# A nanobody interface with a DUF4440 domain-containing protein

An arginine on a strand of this DUF4440 domain-containing protein from Pseudomonadota offers a binder both hydrogen bonds and a long side chain to lie against. The site around it includes an aromatic patch, a helix and several loops. Structures and effects on binding alike are computational judgments from a predicted interface, not measurements.

Target sequence: MALEEELYDIEQGFWLDGKEHFLNHVDARCLLAFPQAGEMHGMHSREEVAATATNANRWRDLRMGNRLFLNSGDDFAIISYRADVTRADGEPYAALISSAYVRRPDGWKLALHQHSPI

Starting nanobody, numbered sequentially along the chain: EVQLVESGGGLVQPGGSLRLSCAASGFDFSLYWMSWVRQAPGKGLEWIGRIFFIPYYNYNPSLKSLVTISRDNSKNTLYLQMNSLRAEDTATYYCAREKASDDDWDDYLELIEYWGQGTTVTVSS

Here is the predicted structure of the unmutated complex.
């Protein structure tokens, strides 16, 4: 399994899986960057990021297009892609996504997540 | 103790706009989904929408064009912006905090664990 495929599998879980996926795959602290005023731009704990992942907030119909991958050394990688999804309330959402991952003893962990809505 | 205190209600003319605020205390505000719900006189509860942080939000489809929910975690405050108000938007508006877990989720009102006292909005000439 190539690293790129592993990271995109982890990334898919942040859209489709529950809180346990976040607790297992988000680093202890994670930078979030979202585009609107009043957003939670900054450093967030694993617990805060995981709190977004309730059953009522699971996304549907995920497509990840234009997938890009960049790694540096053995312990740092970035993926970027276009996400097209449906919200739990039925509304469409699309964004360009960038996610940075760091290697820890127990696996790769999300350390940065950025949305650029389209 | 969890406290949610709404403010900003009052009388507004049809077509007008109003922003409601909800001051939260007694819990770690940043870790919870927050909701707005309204109840028109003599009617049942109507869920308006919910927000964690953008892009994590959901809206009642029938109200989405009329409302915008936002929050400022540095001020422990939830907001509801309402525009183009009509007489049928007359209601008591409630700020609400959701449960931390929703394993048995069927609808958005079932997610709510704590309620504010409400603030009344009257849309009238």
């Amino acid at each position: 399994m190539a690293l790129e495929e592993e990271l995109y599998d982890i990334e898919q879980g942040f859209w489709l899986d529950g809180k346990e996926h976040f607790l297992n795959h988000v680093d202890a602290r994670c930078l979030l960057a979202f585009p609107q005023a009043g957003e939670m731009h900054g450093m967030h704990s694993r617990e805060e990021v995981a709190a977004t992942a309730t059953n009522a907030n699971r996304w549907r119909d995920l497509r990840m297009g234009n997938r890009l991958f960049l790694n540096s050394g053995d312990d740092f990688a970035i993926i970027s892609y276009r996400a097209d999804v449906t919200r739990a309330d039925g509304e469409p959402y699309a964004a360009l996504i960038s996610s940075a991952y760091v290697r820890r003893p127990d696996g790769w962990k999300l350390a940065l997540h950025q949305h650029s809505p389209i | 103790e969890v406290q949610l205190v709404e403010s900003g209600g009052g009388l507004v003319q049809p077509g007008g706009s109003l922003r409601l605020s909800c001051a939260a205390s007694g819990f770690d505000f940043s870790l919870y989904w927050m909701s707005w719900v309204r109840q028109a006189p003599g009617k049942g509860l109507e869920w308006i929408g919910r927000i964690f942080f953008i892009p994590y939000y959901n809206y009642n489809p029938s109200l989405k064009s009329l409302v915008t929910i936002s929050r400022d975690n540095s001020k422990n405050t939830l907001y509801l912006q309402m525009n183009s108000l009509r007489a049928e938007d007359t209601a008591t508006y409630y700020c609400a905090r959701e449960k931390a877990s929703d394993d048995d989720w069927d609808d958005y009102l079932e997610l709510i664990e704590y309620w504010g006292q409400g603030t009344t909005v009257t849309v009238s000439s």

At the start, binder P55 and Y57 in CDR2 hydrogen-bond to that arginine, target R87, while binder N58 and Y59 bond to target D89. Binder F53, P55 and Y56 cover a patch that includes target F34, W59 and Y93. CDR1 meets the helix carrying target E48, A51 and T52, and CDR3 reaches target T54, N55 and A56.

Each step makes substitutions in the reference, the best binder so far, and is judged against it. The starting nanobody is the first reference.

## Around target R87, A88 and D89

In step 1, the Y57L/N58D variant shows reduced predicted binding. In the reference, binder Y57 and N58 lie against target R87 and D89 respectively and hydrogen-bond to them. Leucine gives up the ring and hydroxyl, and aspartate adds a negative charge. The variant cannot be placed reliably on the target, so neither change can be singled out.

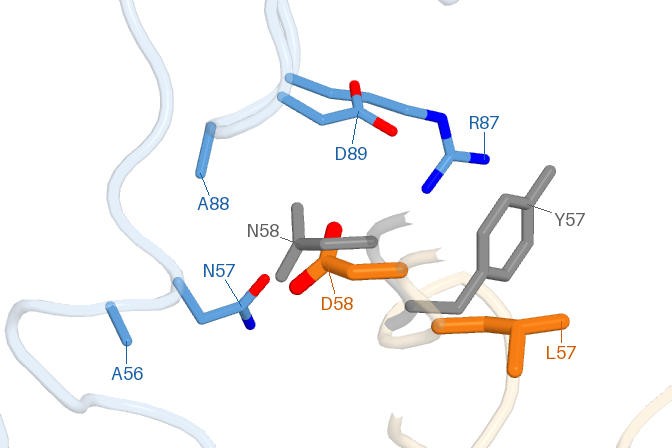
Y57L/N58D near target R87, A88 and D89, with old side chains gray, new ones orange and target residues blue. Dashes in these pictures mark polar contacts in a single prediction; the text counts only contacts that most of the models share.

Step 2 compares Y108F with the reference, and the prediction is far better. The CDR3 tyrosine only grazes target A56, A88 and D89, whereas phenylalanine settles against A88 and D89. Removing the hydroxyl plausibly lets the ring approach without burying a polar group. Elsewhere, binder W33 gains a hydrogen bond to the target T52 backbone, while binder I54 and D102 lose some contact. Y108F is carried forward.

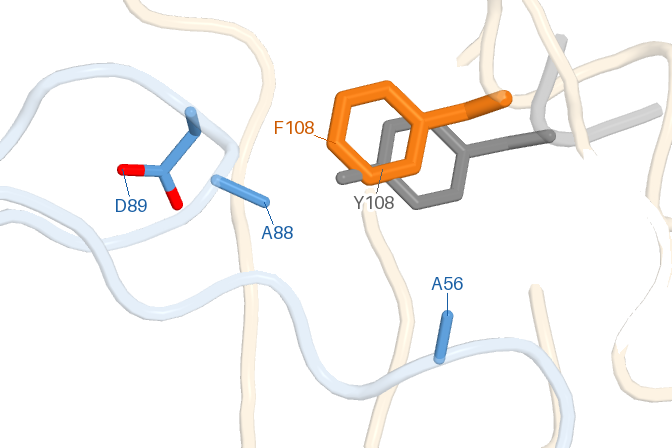
Y108F beside target A56, A88 and D89.

## The helix and the aromatic patch

The status of S30T/W33Q in step 3 is greatly diminished predicted affinity. Binder S30 only brushes target E48 in the reference, but W33 hydrogen-bonds to the target T52 backbone. The variant has no dependable binding geometry. Replacing a rigid indole with a flexible amide is the likelier cause, although the pairing leaves that unproven.

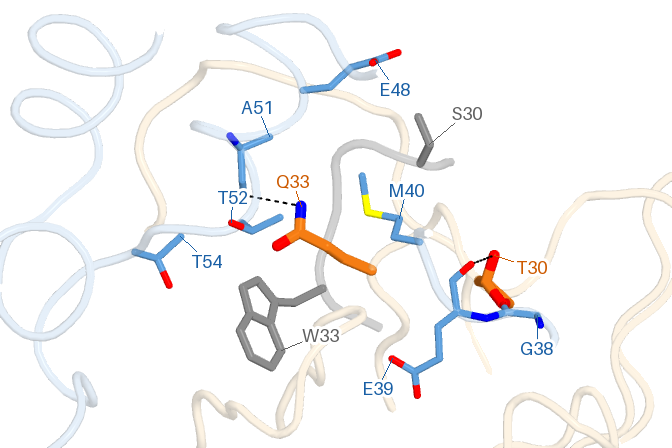
S30T/W33Q with target M40, E48, A51, T52 and T54.

With Y56I/Y59F in step 4, affinity is expected to fall sharply. Binder Y56 rests against target F34, T52 and W59, while isoleucine only just reaches target N57 and W59. Binder position 59 bonds to target D89 through its backbone, and phenylalanine preserves that bond. The contacts therefore point to position 56, where a shorter, branched side chain seems unable to fill the ring's place.

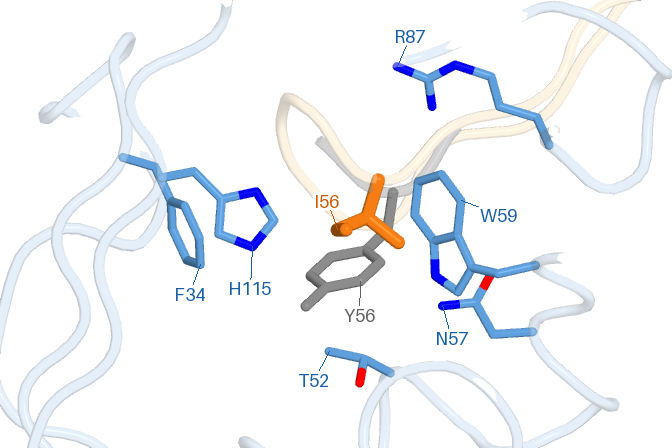
Y56I among target F34, T52, N57 and W59.

Step 5 evaluates I54G/W105I, and the result is a tighter predicted binder. Binder position 54 skims target F34 and Q36 before and after, and position 105 goes from marginal contact to nothing consistent. Binder D102, however, gains contact with target T54 and N55, including a hydrogen bond to the N55 backbone. Shedding little-used bulk may let the loops seat better. Both substitutions enter the reference, and neither can take sole credit.

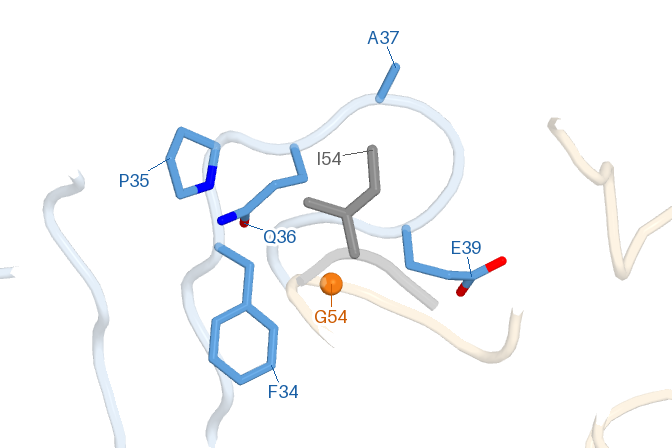
I54G next to target F34, P35, Q36 and A37.

## CDR2, from the helix to target R87

In step 6, F52L/Y57Q is predicted to hinder binding. Leucine keeps the contacts of binder F52 with target A51 and T52. Glutamine keeps the backbone hydrogen bond to target R87 but loses the tyrosine's side-chain bond and packing, which suggests that the ring and hydroxyl matter. A new salt bridge from binder D104 to target R58 does not make up the difference.

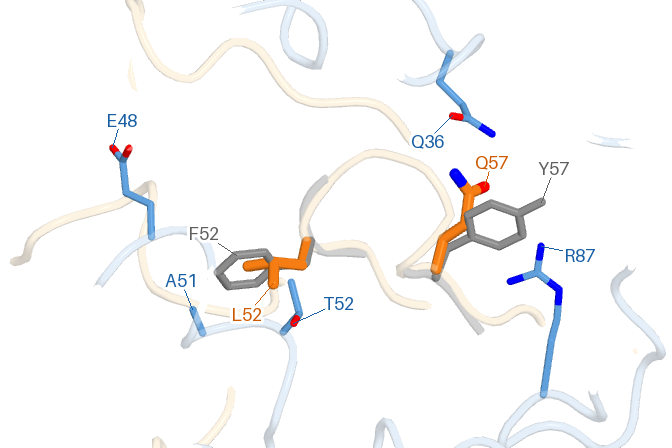
F52L/Y57Q with target A51, T52 and R87.

The Y57E/N58V variant of step 7 shows much weaker modelled binding. Glutamate could in principle pair with target R87, but it lacks the flat face that tyrosine offers. Valine cannot reproduce the side-chain hydrogen bond from binder N58 to target D89. These remain chemical arguments, because the modelled complex is too uncertain to supply new contacts.

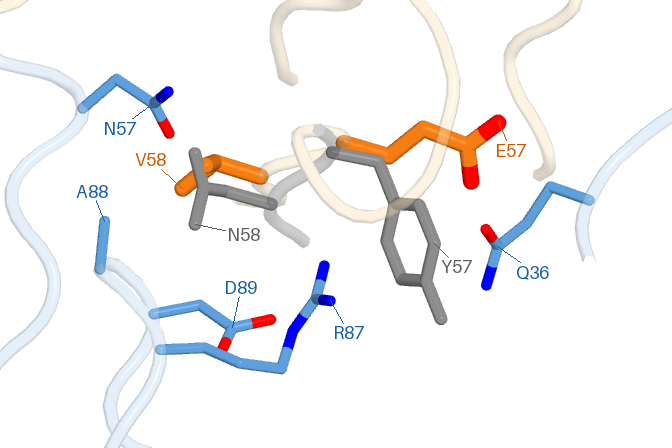
Y57E/N58V near target R87, A88 and D89.

Step 8 sets P55F against the reference, and the prediction is worse. Binder P55 nestles among target F34, Q36, Y93 and H115. Phenylalanine trades Q36 for target W59 and keeps the backbone bond to target R87, so the local contacts do not explain the decline. Proline's restraint on the loop may matter, as may the accompanying loss of contact between binder D102 and target N55.

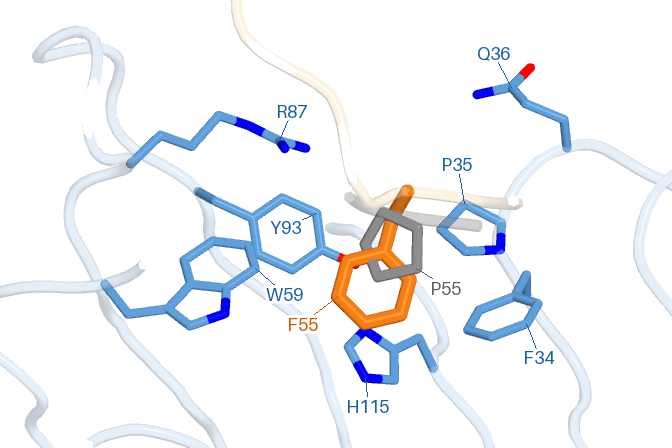
P55F among target F34, Q36, W59, Y93 and H115.

For F52L/G54I in step 9, predicted affinity is greatly diminished. Here leucine holds target T52 but loses target A51. Isoleucine presses on target Q36, which glycine hardly reaches, and the intervening binder F53 loses target L32. Together the substitutions may shift this stretch of CDR2 on its hydrophobic surface, though their shares cannot be separated.

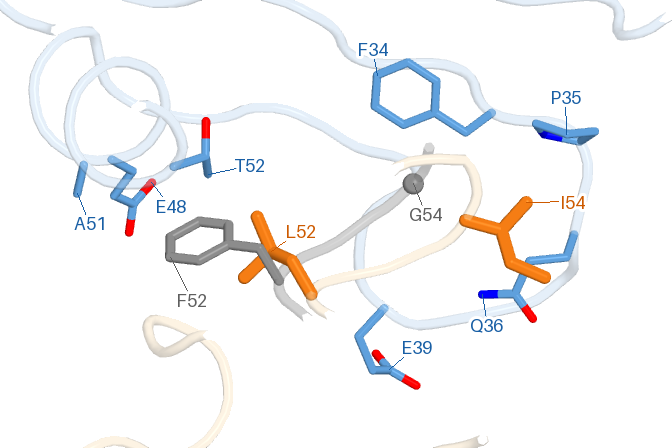
F52L/G54I with target F34, Q36, A51 and T52.

With P55H in step 10, affinity is expected to drop steeply. Histidine hydrogen-bonds to target Q36, touches target Y93 and P117, and retains the backbone bond to target R87. It gives up proline's packing against target F34 and H115. A compact, nonpolar ring appears to suit this patch better than either larger ring tried.

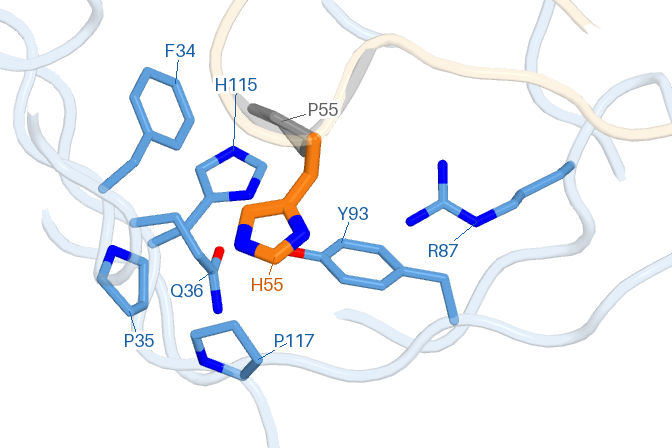
P55H among target F34, Q36, Y93, H115 and P117.

Step 11 evaluates Y57D/F108V, which yields a far looser predicted binder. The pair removes the ring of binder Y57 from target R87 and that of binder F108 from target A88. Both replacements are probably too short to cover those surfaces, even though aspartate complements the arginine's charge. No trustworthy arrangement emerges to show which loss dominates.

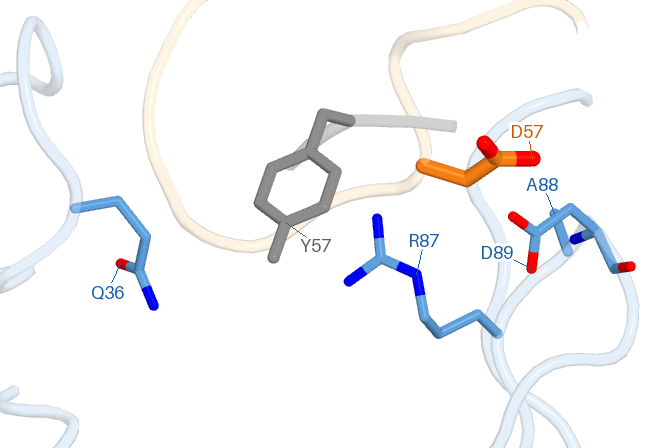
Y57D near target Q36, R87, A88 and D89.

## The target loops at Q36 and T54

In step 12, G54R/D104Y is computed to hinder binding. Arginine packs against target Q36, where glycine makes only a glancing contact, and binder position 104 loses its faint touch on target N55. Meanwhile binder D102 leaves target T54 and N55 for target G18 and K19. Either bulk at position 54 or the rearranged CDR3 contacts could be responsible.

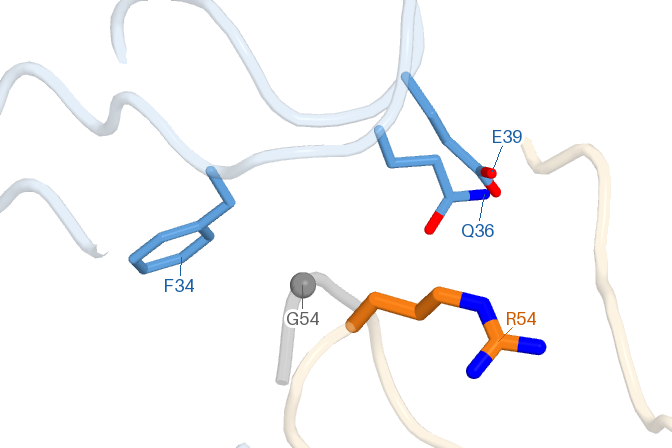
G54R beside target F34, Q36 and E39.

The G54L/D102Y variant of step 13 shows greatly reduced predicted binding. Leucine adds packing against target Q36. Tyrosine, like the aspartate before it, lies against target T54 and N55, and it also reaches target A56 and hydrogen-bonds to T54. These contacts do not account for the loss. Isoleucine, arginine and leucine in place of binder G54 all appear in poorer variants, suggesting that glycine suits the loop, but each comes with a second substitution.

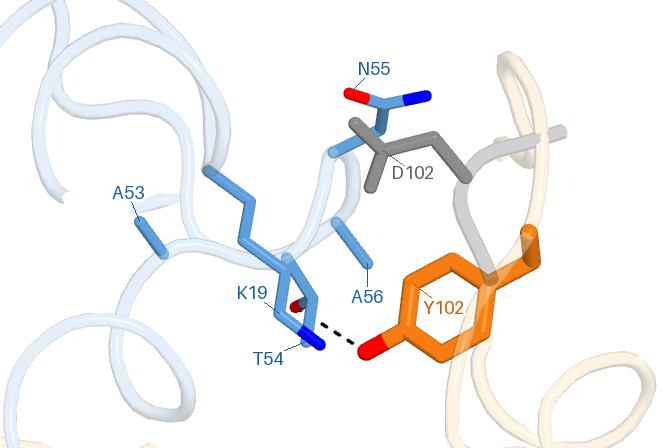
D102Y with target T54, N55 and A56.

## The acidic sites at target D89 and E48

Step 14 compares N58R with the reference, and the prediction is far worse. Binder N58 both touches and hydrogen-bonds to target D89, so arginine might seem a natural salt-bridge partner. Yet the variant finds no convincing placement. A long cationic side chain may not fit here, or may be repelled by the nearby target R87.

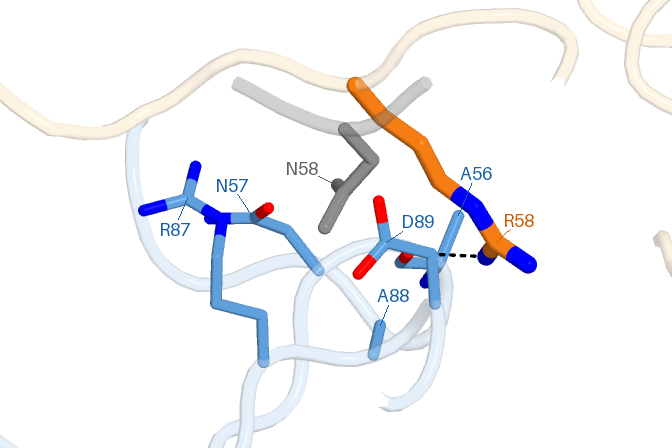
N58R near target R87, A88 and D89.

For S30H in step 15, predicted affinity is about the same. Histidine, like serine, makes only slight contact with target E48, although binder F53 now also reaches that glutamate. Position 30 seems peripheral enough to accept the larger side chain. The reference keeps serine.

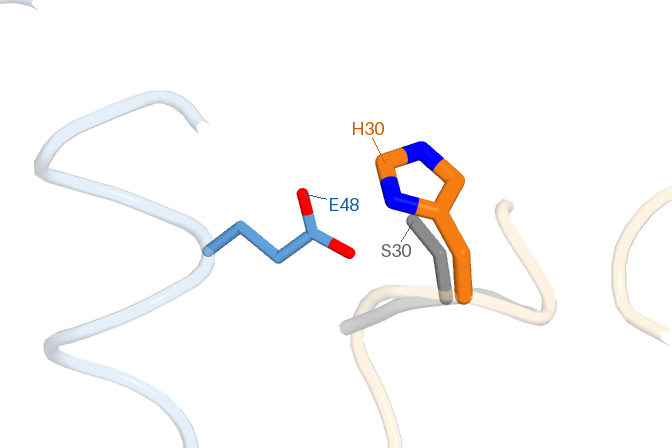
S30H beside target E48.

With N58D/S101Q in step 16, affinity is expected to increase. Where asparagine bonds to target D89, aspartate hydrogen-bonds to the backbone of target A88 and D89 and lies against both. Backbone amides are good partners for a carboxylate, which may offset the like charge on D89. Binder position 101 goes from no stable contact to grazing target T54, and binder W33 and D102 gain contacts with that threonine.

Either substitution could supply the gain, and both are carried forward. N58D is also part of step 1, which now casts suspicion on Y57L, although the backgrounds differ.

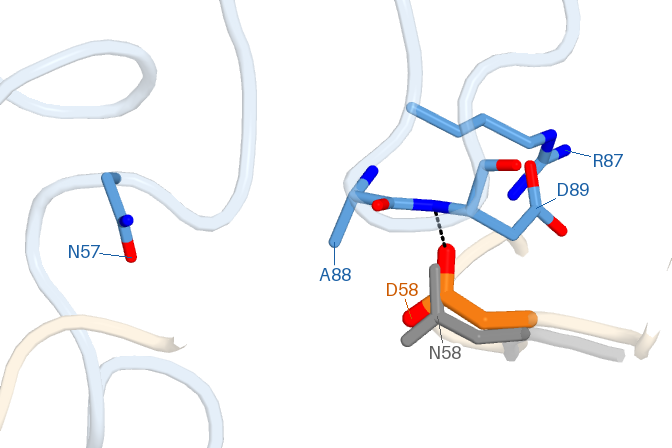
N58D with target R87, A88 and D89.

## CDR2 and CDR3 beside target R87

Step 17 evaluates Y57W/F108L, and the result is a much looser predicted binder. Tryptophan keeps the packing and backbone bond with target R87 but lacks tyrosine's side-chain hydrogen bond. Leucine loses the hold of binder F108 on target A88 and D89. Either loss may contribute, and new contacts from binder R50 and L111 to target A56 do not compensate.

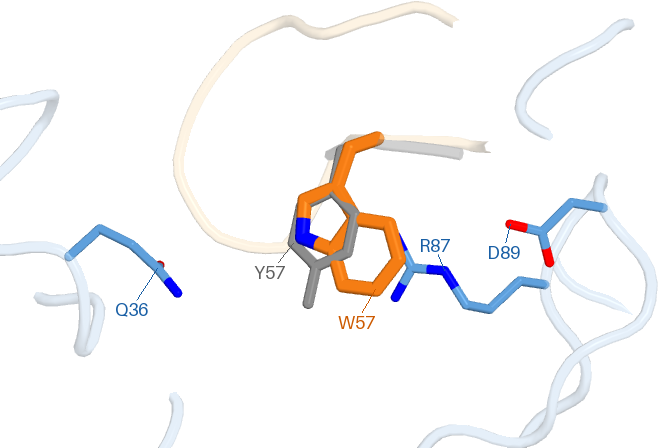
Y57W near target Q36, R87 and D89.

## The interface as a whole

The best design is the reference from step 16. It carries I54G/N58D/S101Q/W105I/Y108F, has a confidently modelled interface, and is predicted to bind far better than the start.

Its sequence: EVQLVESGGGLVQPGGSLRLSCAASGFDFSLYWMSWVRQAPGKGLEWIGRIFFGPYYDYNPSLKSLVTISRDNSKNTLYLQMNSLRAEDTATYYCAREKAQDDDIDDFLELIEYWGQGTTVTVSS

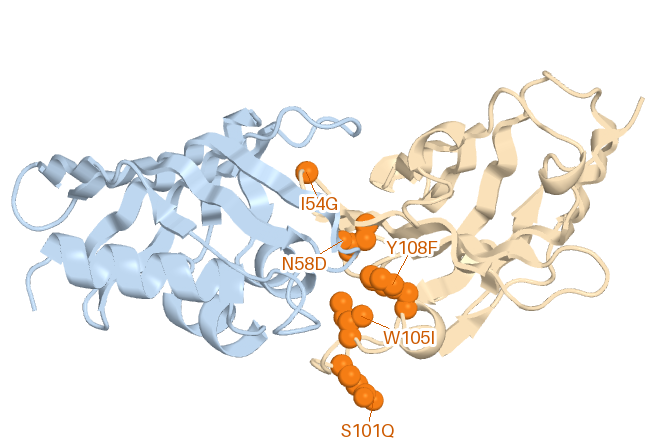
The whole final complex, with the target pale blue, the binder pale orange and side chains that differ from the start as orange spheres.

The predictions favor an interface carried mainly by CDR2. Binder F52, F53 and Y56 supply aromatic surface to the target's helix and hydrophobic patch, although F53 is never varied. Proline is preferred at binder position 55, and glycine appears best at 54. At 57, tyrosine is the only residue tried that is seen both to pack against target R87 and to bond to it through the side chain. Position 58 favors a short polar residue, asparagine or aspartate, beside target D89.

Outside CDR2, the clearest preference is phenylalanine at binder position 108, against target A88 and D89. Binder W33 is probably worth keeping for its bond to the target T52 backbone. Binder Q101, D102 and I105 accompany the best result along the target loop from T54 to N57, without individual proof, and binder position 30 tolerates histidine.

The predictions argue against larger rings at binder position 55 and arginine at 58. With less certainty, because the substitutions come in pairs, they also discourage bulk at 54, aliphatic replacements at 52, 56 and 108, and trading the tyrosine at 57 for an acid merely to match the charge of target R87.